Designing a minibinder against a Trypanozoon calpain-like peptidase

The binder covers a surface of strands and neighbouring loops, mixing aromatic and charged side chains, on a putative calpain-like cysteine peptidase from Trypanozoon. All structures and binding effects here are predicted by computer, not measured in a laboratory.

The target, possibly one domain of the protein: MSDITYENGSPTYTGNTVLKCFRENGNGLLFRIVNDEEKKWAFYNDTKDYNMVVKVAFGKDSTVQPLGNTKMEKDTATGEFKCEVKIAPLATEMFIEGVPNGYKISYEADPIPQWKSVPT

The starting 69-residue minibinder: QPPVRFILTAAQSADGEGPWARAELVLDEEALSPEEQAYYRRLFEQMRRDFREDMEKEFERYRREKRAQ

Predicted complex (target, then binder):
């Protein structure tokens, strides 16, 4: 089954491939959107209650540039391009443009504290 | 400020390093009650299983498509 169904909002960027990056009980939480024609990645956070952080270390032979709010640093010891973006609830964030050559990707989901705001 | 962090990591390489997936739960045990800790550990186990299943399906599909070429 390759259907993608969003439960809370919708992304503002369209690609030819959408990957579920993070699930809870079968629902998609964070989605990676890839547009092969434009050579761009974006992430969409379809939650109301998680802050998401995506970190990617692209291999030294990658030709990538940061987009949007993405922070990028080159690791001088390894030659890797280390990128990071934070995606707020219901937000779509552009990530990179270019051609990756190997990568390690880490998705972090930080629940927004709700027990402080919700008595009994 | 968040006392709970769920971290899912995967690597894809064309250089012979196999695909792999890993999940980690970080809890601030000093900031959470035992009941809250138990809740997040149960939630984490579901997330870890779902992530592993997704990675296994994608790798199997990838291998089938390559063999069909």
């Amino acid at each position: 089954m390759s259907d993608i169904t969003y439960e809370n909002g919708s992304p503002t960027y369209t690609g030819n491939t959408v990957l579920k990056c993070f699930r809870e009980n079968g629902n998609g939480l964070l989605f990676r959107i890839v547009n092969d024609e434009e050579k761009k990645w974006a992430f969409y956070n379809d939650t109301k209650d998680y802050n998401m952080v995506v970190k990617v270390a692209f291999g030294k032979d990658s030709t990538v540039q940061p987009l949007g709010n993405t922070k990028m640093e080159k690791d001088t010891a390894t030659g890797e391009f280390k990128c990071e973006v934070k995606i707020a609830p219901l937000a779509t964030e552009m990530f990179i443009e270019g051609v990756p050559n190997g990568y390690k990707i880490s998705y972090e989901a930080d629940p927004i504290p709700q027990w402080k705001s919700v008595p009994t | 400020q968040p006392p709970v962090r769920f971290i899912l990591t995967a690597a894809q390489s064309a250089d012979g390093e196999g695909p792999w997936a890993r999940a980690e739960l970080v809890l601030d045990e000093e900031a959470l009650s035992p009941e809250e800790q138990a809740y997040y550990r149960r939630l984490f186990e579901q997330m870890r299983r779902d992530f592993r299943e997704d990675m296994e399906k994608e790798f199997e599909r990838y291998r089938r498509e390559k063999r069909a070429q």

Each design edits the parent, meaning the best binder so far, and is compared with it. Residues belong to the binder unless marked as the target's.

Problem: How does the starting binder respond to Arg5His, Ala10Val, Leu32Phe and Phe51Ser?

Solution: It is predicted to bind more weakly, and the parent stays. In the parent's first strand, Arg5 forms a salt bridge with target Glu108, which mostly neutral histidine would struggle to keep, and Ala10 hydrogen-bonds to target Ile105 through the backbone. Loop Leu32 and helix Phe51 have little or no contact. The new binder cannot be placed reliably, so the cause is uncertain.

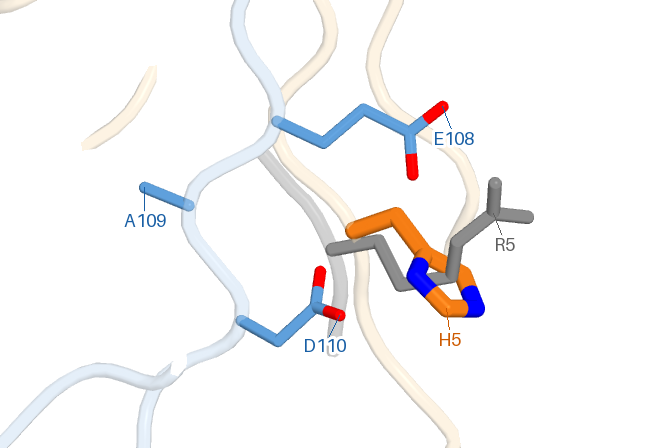
Arg5His near target Glu108, Ala109 and Asp110, with the old side chain gray, the new one orange and target residues blue. Throughout, dashed lines are the polar contacts of just the one model drawn; the discussion ignores those that don't recur across predictions.

Problem: What happens with Ala10Leu, Ala11Arg and Asp54Tyr?

Solution: Predicted affinity is lower, and the edits are dropped. No dependable pose emerges, but the chemistry suggests reasons. Arginine would put a positive charge where strand residue Ala11 rests against target Lys104, and tyrosine cannot replace the helix's salt bridge from Asp54 to target Arg23.

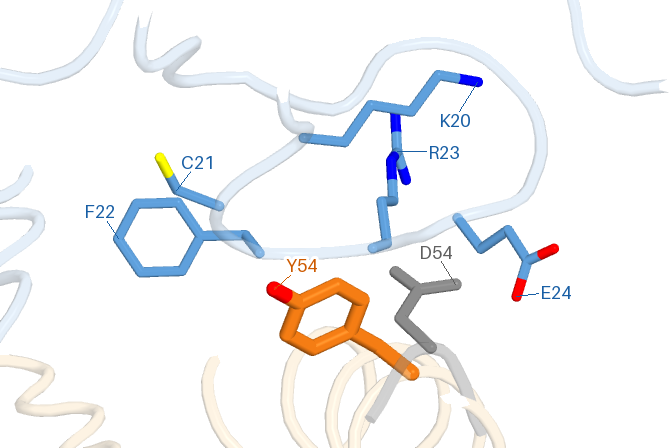
Asp54Tyr beside target Phe22, Arg23 and Glu24.

Problem: What does Leu8Met do alone?

Solution: It is predicted to boost binding, and this design becomes the parent. Leu8, in the first strand, lies against target Phe22 and shares a backbone hydrogen bond with target Tyr107. Methionine keeps both and also packs against Tyr107, probably because its longer, flexible chain fits between the aromatic rings. Elsewhere, Phe6, Tyr40 and Glu58 gain packing with target Ala109, Pro111 and Leu19, respectively.

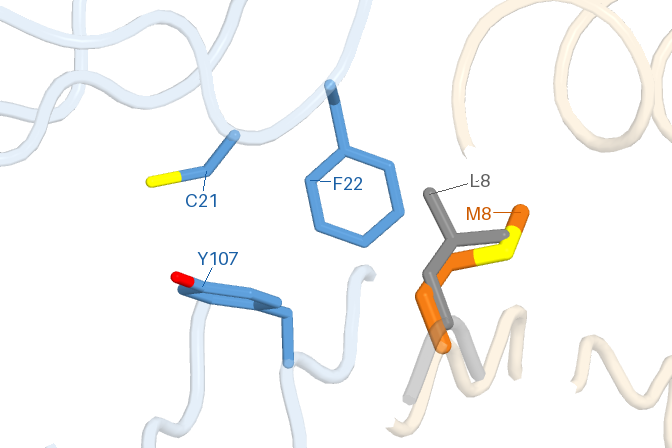
Leu8Met with target Cys21, Phe22 and Tyr107.

Problem: How do the helix edits Met55Ile and Lys57Ser fare?

Solution: The modelled interaction gets weaker, so neither is kept. Neither position holds a steady contact before or after, and Thr9 even gains one with target Ser106. The contacts do not explain the result, though isoleucine and serine both favor helices less than the residues they replace.

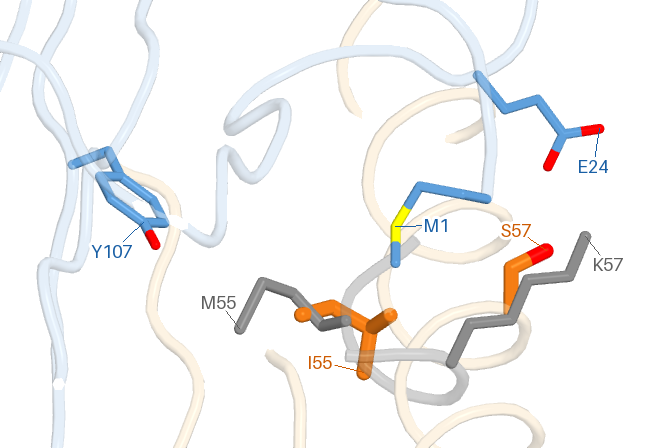
Met55Ile and Lys57Ser, drawn with target Met1, Glu24 and Tyr107.

Problem: What follows from Arg5Gln, Leu43Ile, Asp50Asn and Phe51Met?

Solution: Predicted affinity is much lower, and the parent stands. The edits remove the charges that pair Arg5 with target Glu108 and helix residue Asp50 with target Arg23. They also reshape the side chains at 43 and 51, which pack against target Glu24 and Tyr107. Without a trustworthy pose, no one edit can be blamed.

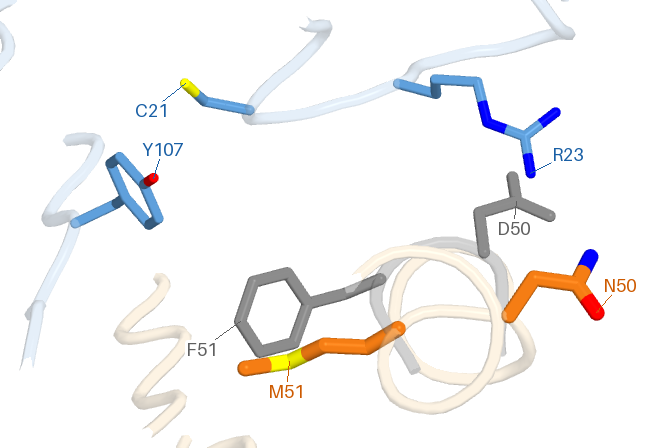
Asp50Asn and Phe51Met, laid onto the parent's pose, with target Cys21, Arg23 and Tyr107.

Problem: What comes of Phe51Ile, Glu58Leu and Lys66Arg, all in the helix?

Solution: The design is predicted to bind far more weakly and is set aside, its placement uncertain. Isoleucine lacks the ring that Phe51 lays against target Tyr107. Leucine might preserve Glu58's packing with target Leu19, but not its salt bridge with target Arg32. Lys66 only brushes the target.

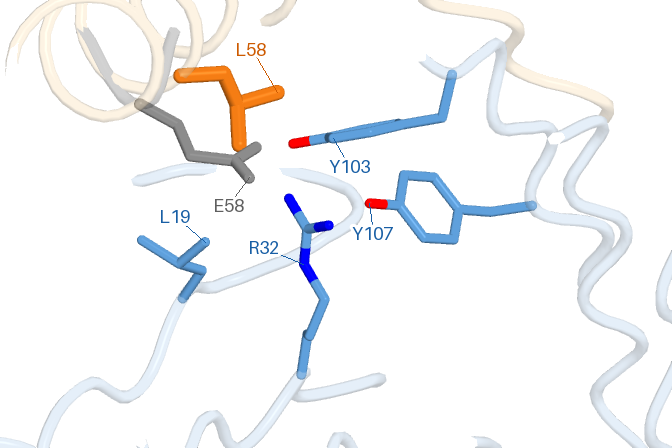
Glu58Leu among target Leu19, Arg32, Tyr103 and Tyr107.

Problem: Where do Met8Leu, Gln46Glu, Asp54Glu and Glu65Arg leave the binder?

Solution: It scores below the parent in predicted binding and is dropped. Its pose is unclear, but restoring leucine plausibly gives up Met8's packing with target Tyr107. Glutamate at 54 keeps the charge facing target Arg23 while changing its reach. Helix residues Gln46 and Glu65 have little or no contact to lose.

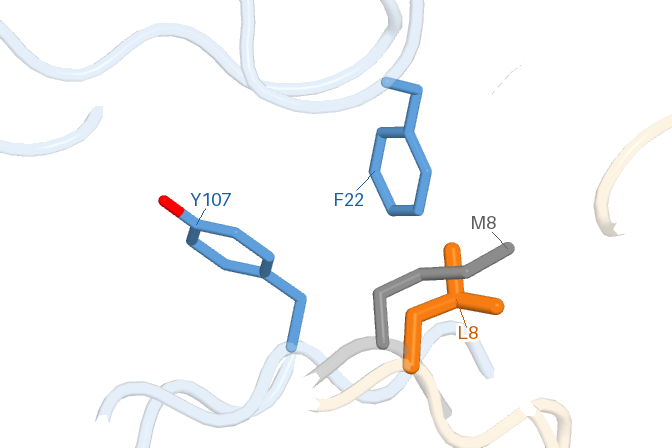
Met8Leu beside target Phe22 and Tyr107.

Problem: What if Met8Leu and Gln46Glu come with Pro2Ser and Glu24Arg?

Solution: This set is predicted to diminish binding and is not kept. Loop residue Pro2 rests on target Asp110 in the parent, while the binder's Glu24, in the second strand, has no steady partner. No reliable pose results, though losing Met8 is again a reasonable suspect.

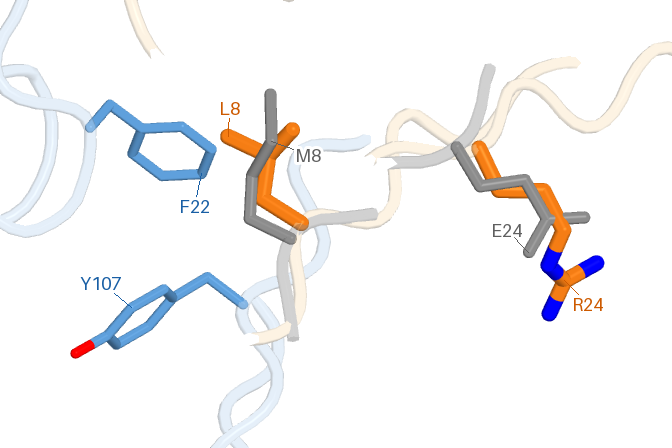
Met8Leu and Glu24Arg, with target Phe22 and Tyr107.

Problem: What is the effect of Phe6Trp, Ile7Asn, Leu43Phe and Glu58Gln?

Solution: The modelled interaction gets much weaker, leaving the parent in place. Strand residue Phe6 nestles against target Tyr50, Ala109 and Pro111, where tryptophan may be too large. Asparagine takes away the hydrophobic chain that Ile7 lays on target Glu108, position 43 grows bulkier, and position 58 loses its charge. The pose is too uncertain to test these explanations.

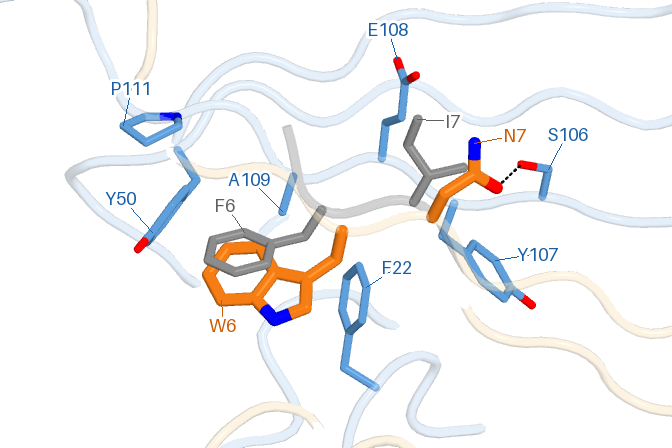
Phe6Trp and Ile7Asn with target Phe22, Tyr50, Glu108, Ala109 and Pro111.

Problem: How do Gln12Met, Gln46Thr and Asp50Asn work out?

Solution: The design is predicted to bind more tightly and becomes the parent. At the end of the first strand, Met12 keeps the backbone hydrogen bond to target Tyr103 and adds packing against it. Thr46 settles against target Glu24, where glutamine only grazed target Asn25. Asn50 trades the salt bridge with target Arg23 for hydrogen bonds to the backbone of target Arg23 and Glu24. Closer packing may outweigh the lost charge, but no edit is isolated.

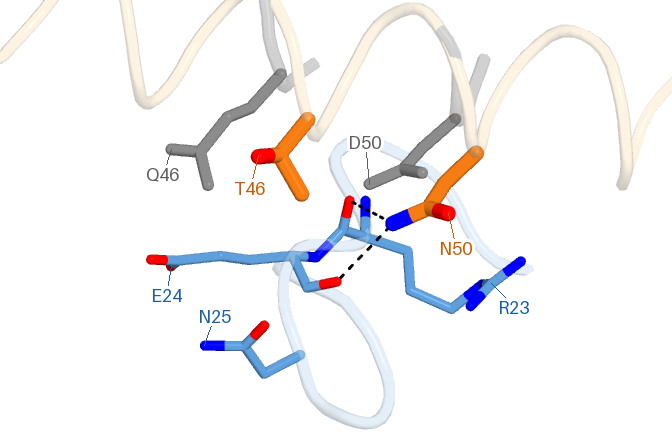
Asp50Asn and Gln46Thr against target Arg23, Glu24 and Asn25.

Problem: What do the loop edits Ala14Pro and Glu30Arg bring?

Solution: Predicted affinity is higher, and both carry forward. Ala14 touches target Asn101, and proline extends that contact to target Gly102, perhaps also stiffening the loop. Position 30 has no steady contact in either form, though its charge reversal could contribute.

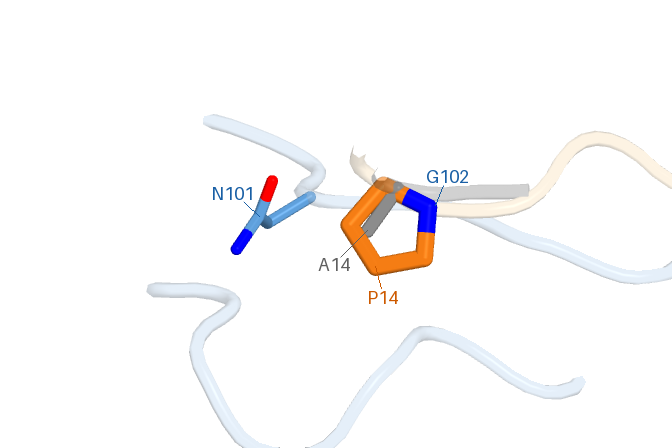
Ala14Pro beside target Asn101 and Gly102.

Problem: What happens when the helix takes Glu53Ala and Glu65Arg?

Solution: The pair is predicted to diminish binding sharply and is discarded. Arg65 gains a salt bridge with target Asp36, but Asn50 loses its hydrogen bond to the backbone of target Glu24. Position 53 only skims target Arg23 either way, so the contacts hardly explain so large a drop. Removing negative charge near that arginine may matter.

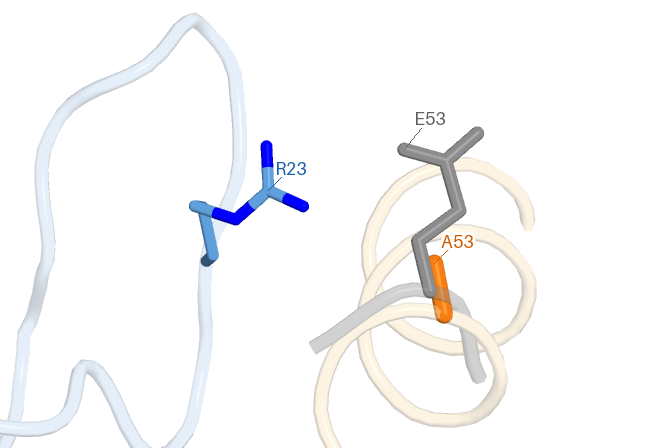
Glu53Ala near target Arg23.

Problem: How does the binder fare with Ala11Leu, Pro14Ile, Leu43Trp and Asp54Thr?

Solution: It is predicted to bind much more weakly, and the parent remains. Larger side chains at 11, 14 and 43 may crowd target Lys104, Asn101 and Glu24, respectively, and threonine cannot keep Asp54's salt bridge with target Arg23. With no convincing pose, these remain guesses.

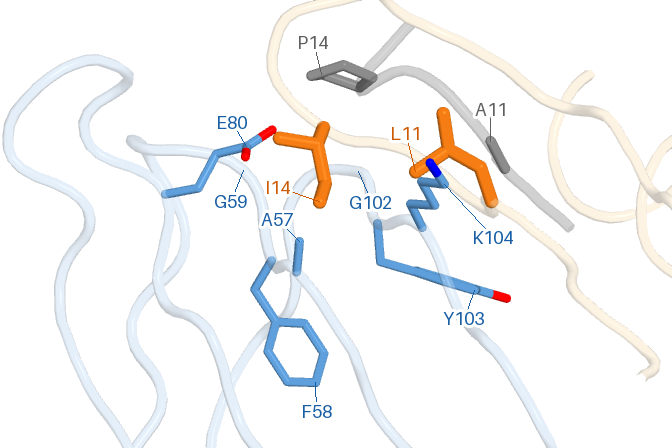
Pro14Ile and Ala11Leu, laid onto the parent's pose, near target Gly102, Tyr103 and Lys104.

Problem: What results from Gln1Ser, Ser13Pro and Leu43Ile?

Solution: The modelled interaction gets stronger, giving a new parent. The contacts do not show why: position 1 stays free, loop position 13 still grazes target Gly102, and Ile43 lies against target Glu24 as leucine did. Proline may steady the loop. Leu43Ile also belonged to an earlier losing set, a reminder that a group's outcome says little about each member.

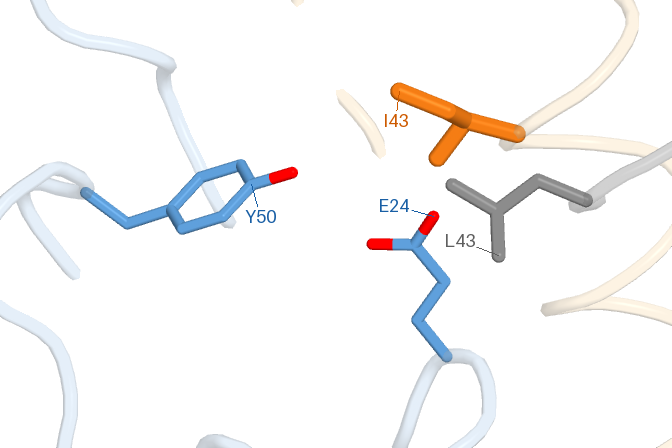
Leu43Ile with target Glu24 and Tyr50.

Problem: What does Ala10Gly do alone?

Solution: Predicted affinity is lower, so alanine stays. The backbone hydrogen bond to target Ile105 survives, but the start of the chain shifts. Pro2, Val4 and Phe6 lose packing with target Asp110, Pro111 and Tyr50, respectively, while Ser1 and Arg5 find new contacts. Glycine's flexibility probably loosens the strand.

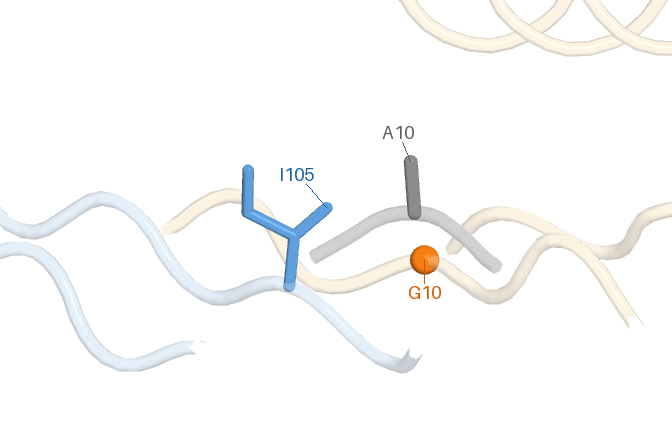
Ala10Gly beside target Ile105.

Problem: What comes of Gly18Ser, Pro19Ser, Arg48Ala and Asn50Asp?

Solution: The design scores above the parent in predicted binding and replaces it. Asp50 regains the salt bridge with target Arg23, and its hydrogen bond goes to the backbone of target Asn25 instead of Glu24. Thr46 gains packing with that same asparagine. Loop positions 18 and 19 and helix position 48 have no steady contacts, which makes aspartate a likely contributor, though an unproven one.

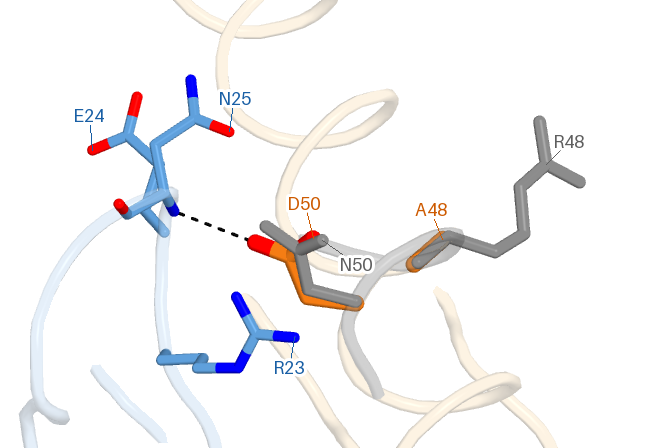
Asn50Asp and Arg48Ala, with target Arg23, Glu24 and Asn25.

Problem: What is the effect of Pro13Ser and Thr46Gln?

Solution: The modelled interaction gets far weaker, and both edits are dropped. Position 13 still only grazes target Gly102, but glutamine loses threonine's packing with target Glu24 and Asn25, suggesting that the short, branched side chain fits better. The helix appears to shift: Tyr40 and Met47 lose packing, Tyr62 reaches target Tyr103, and Glu65 approaches the like-charged target Asp36.

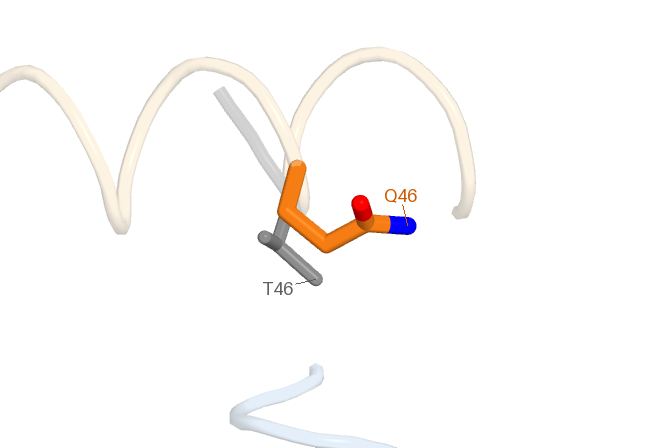
Thr46Gln, with the parent laid onto the new pose and no target residue close enough to draw.

Problem: How do the helix edits Tyr40Leu, Arg42Met and Glu58Gln turn out?

Solution: Predicted affinity is much lower, and the parent is retained. Position 40 moves from target Pro111 to target Trp115, while position 42 stays out of contact. Neutral Gln58 loses the salt bridge with target Arg32, and Ile43 and Thr46 come away from target Glu24. The helix may have lost an anchor on each side of that contact.

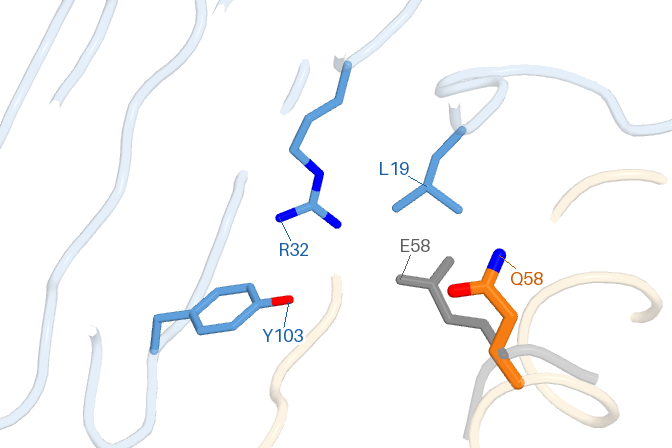
Glu58Gln with target Leu19, Arg32 and Tyr103.

The best design overall is the parent formed by Gly18Ser, Pro19Ser, Arg48Ala and Asn50Asp. It also carries Gln1Ser, Leu8Met, Gln12Met, Ser13Pro, Ala14Pro, Glu30Arg, Leu43Ile and Gln46Thr. It is predicted to bind far more tightly than the starting binder, with a confidently modelled interface.

Its sequence: SPPVRFIMTAAMPPDGESSWARAELVLDERALSPEEQAYYRRIFETMARDFREDMEKEFERYRREKRAQ

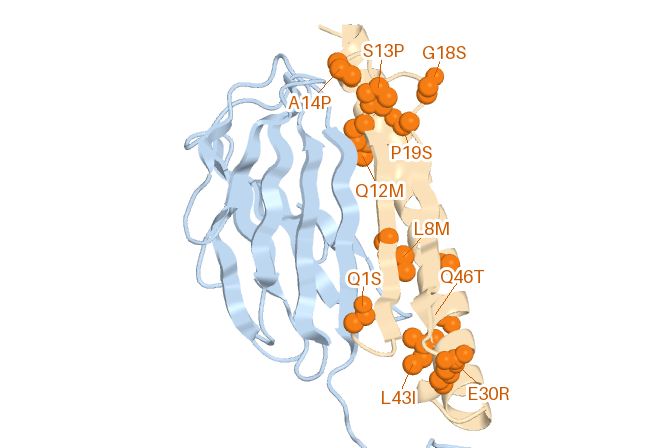
The final complex, with the target pale blue, the binder pale orange and side chains that differ from the start as orange spheres.

The predictions favor a binder strand that pairs with the target's backbone from Tyr103 to Ala109. Along it, they favor Phe6 against target Tyr50 and Pro111, flexible Met8 against target Phe22 and Tyr107, Met12 against target Tyr103, and Arg5 opposite target Glu108, with prolines in the following loop. On the helix, they favor aromatic Tyr40 and Phe51 against target Pro111 and Tyr107, and compact Ile43 and Thr46 against target Glu24. Acidic residues suit positions 50, 53 and 54, facing target Arg23, and position 58, facing target Arg32.

The predictions argue against glycine at 10 and leucine at 8. More tentatively, since these edits come in groups, they discourage extra bulk at 6, 10, 11 and 43 and loss of the negative charge at 53, 54 or 58.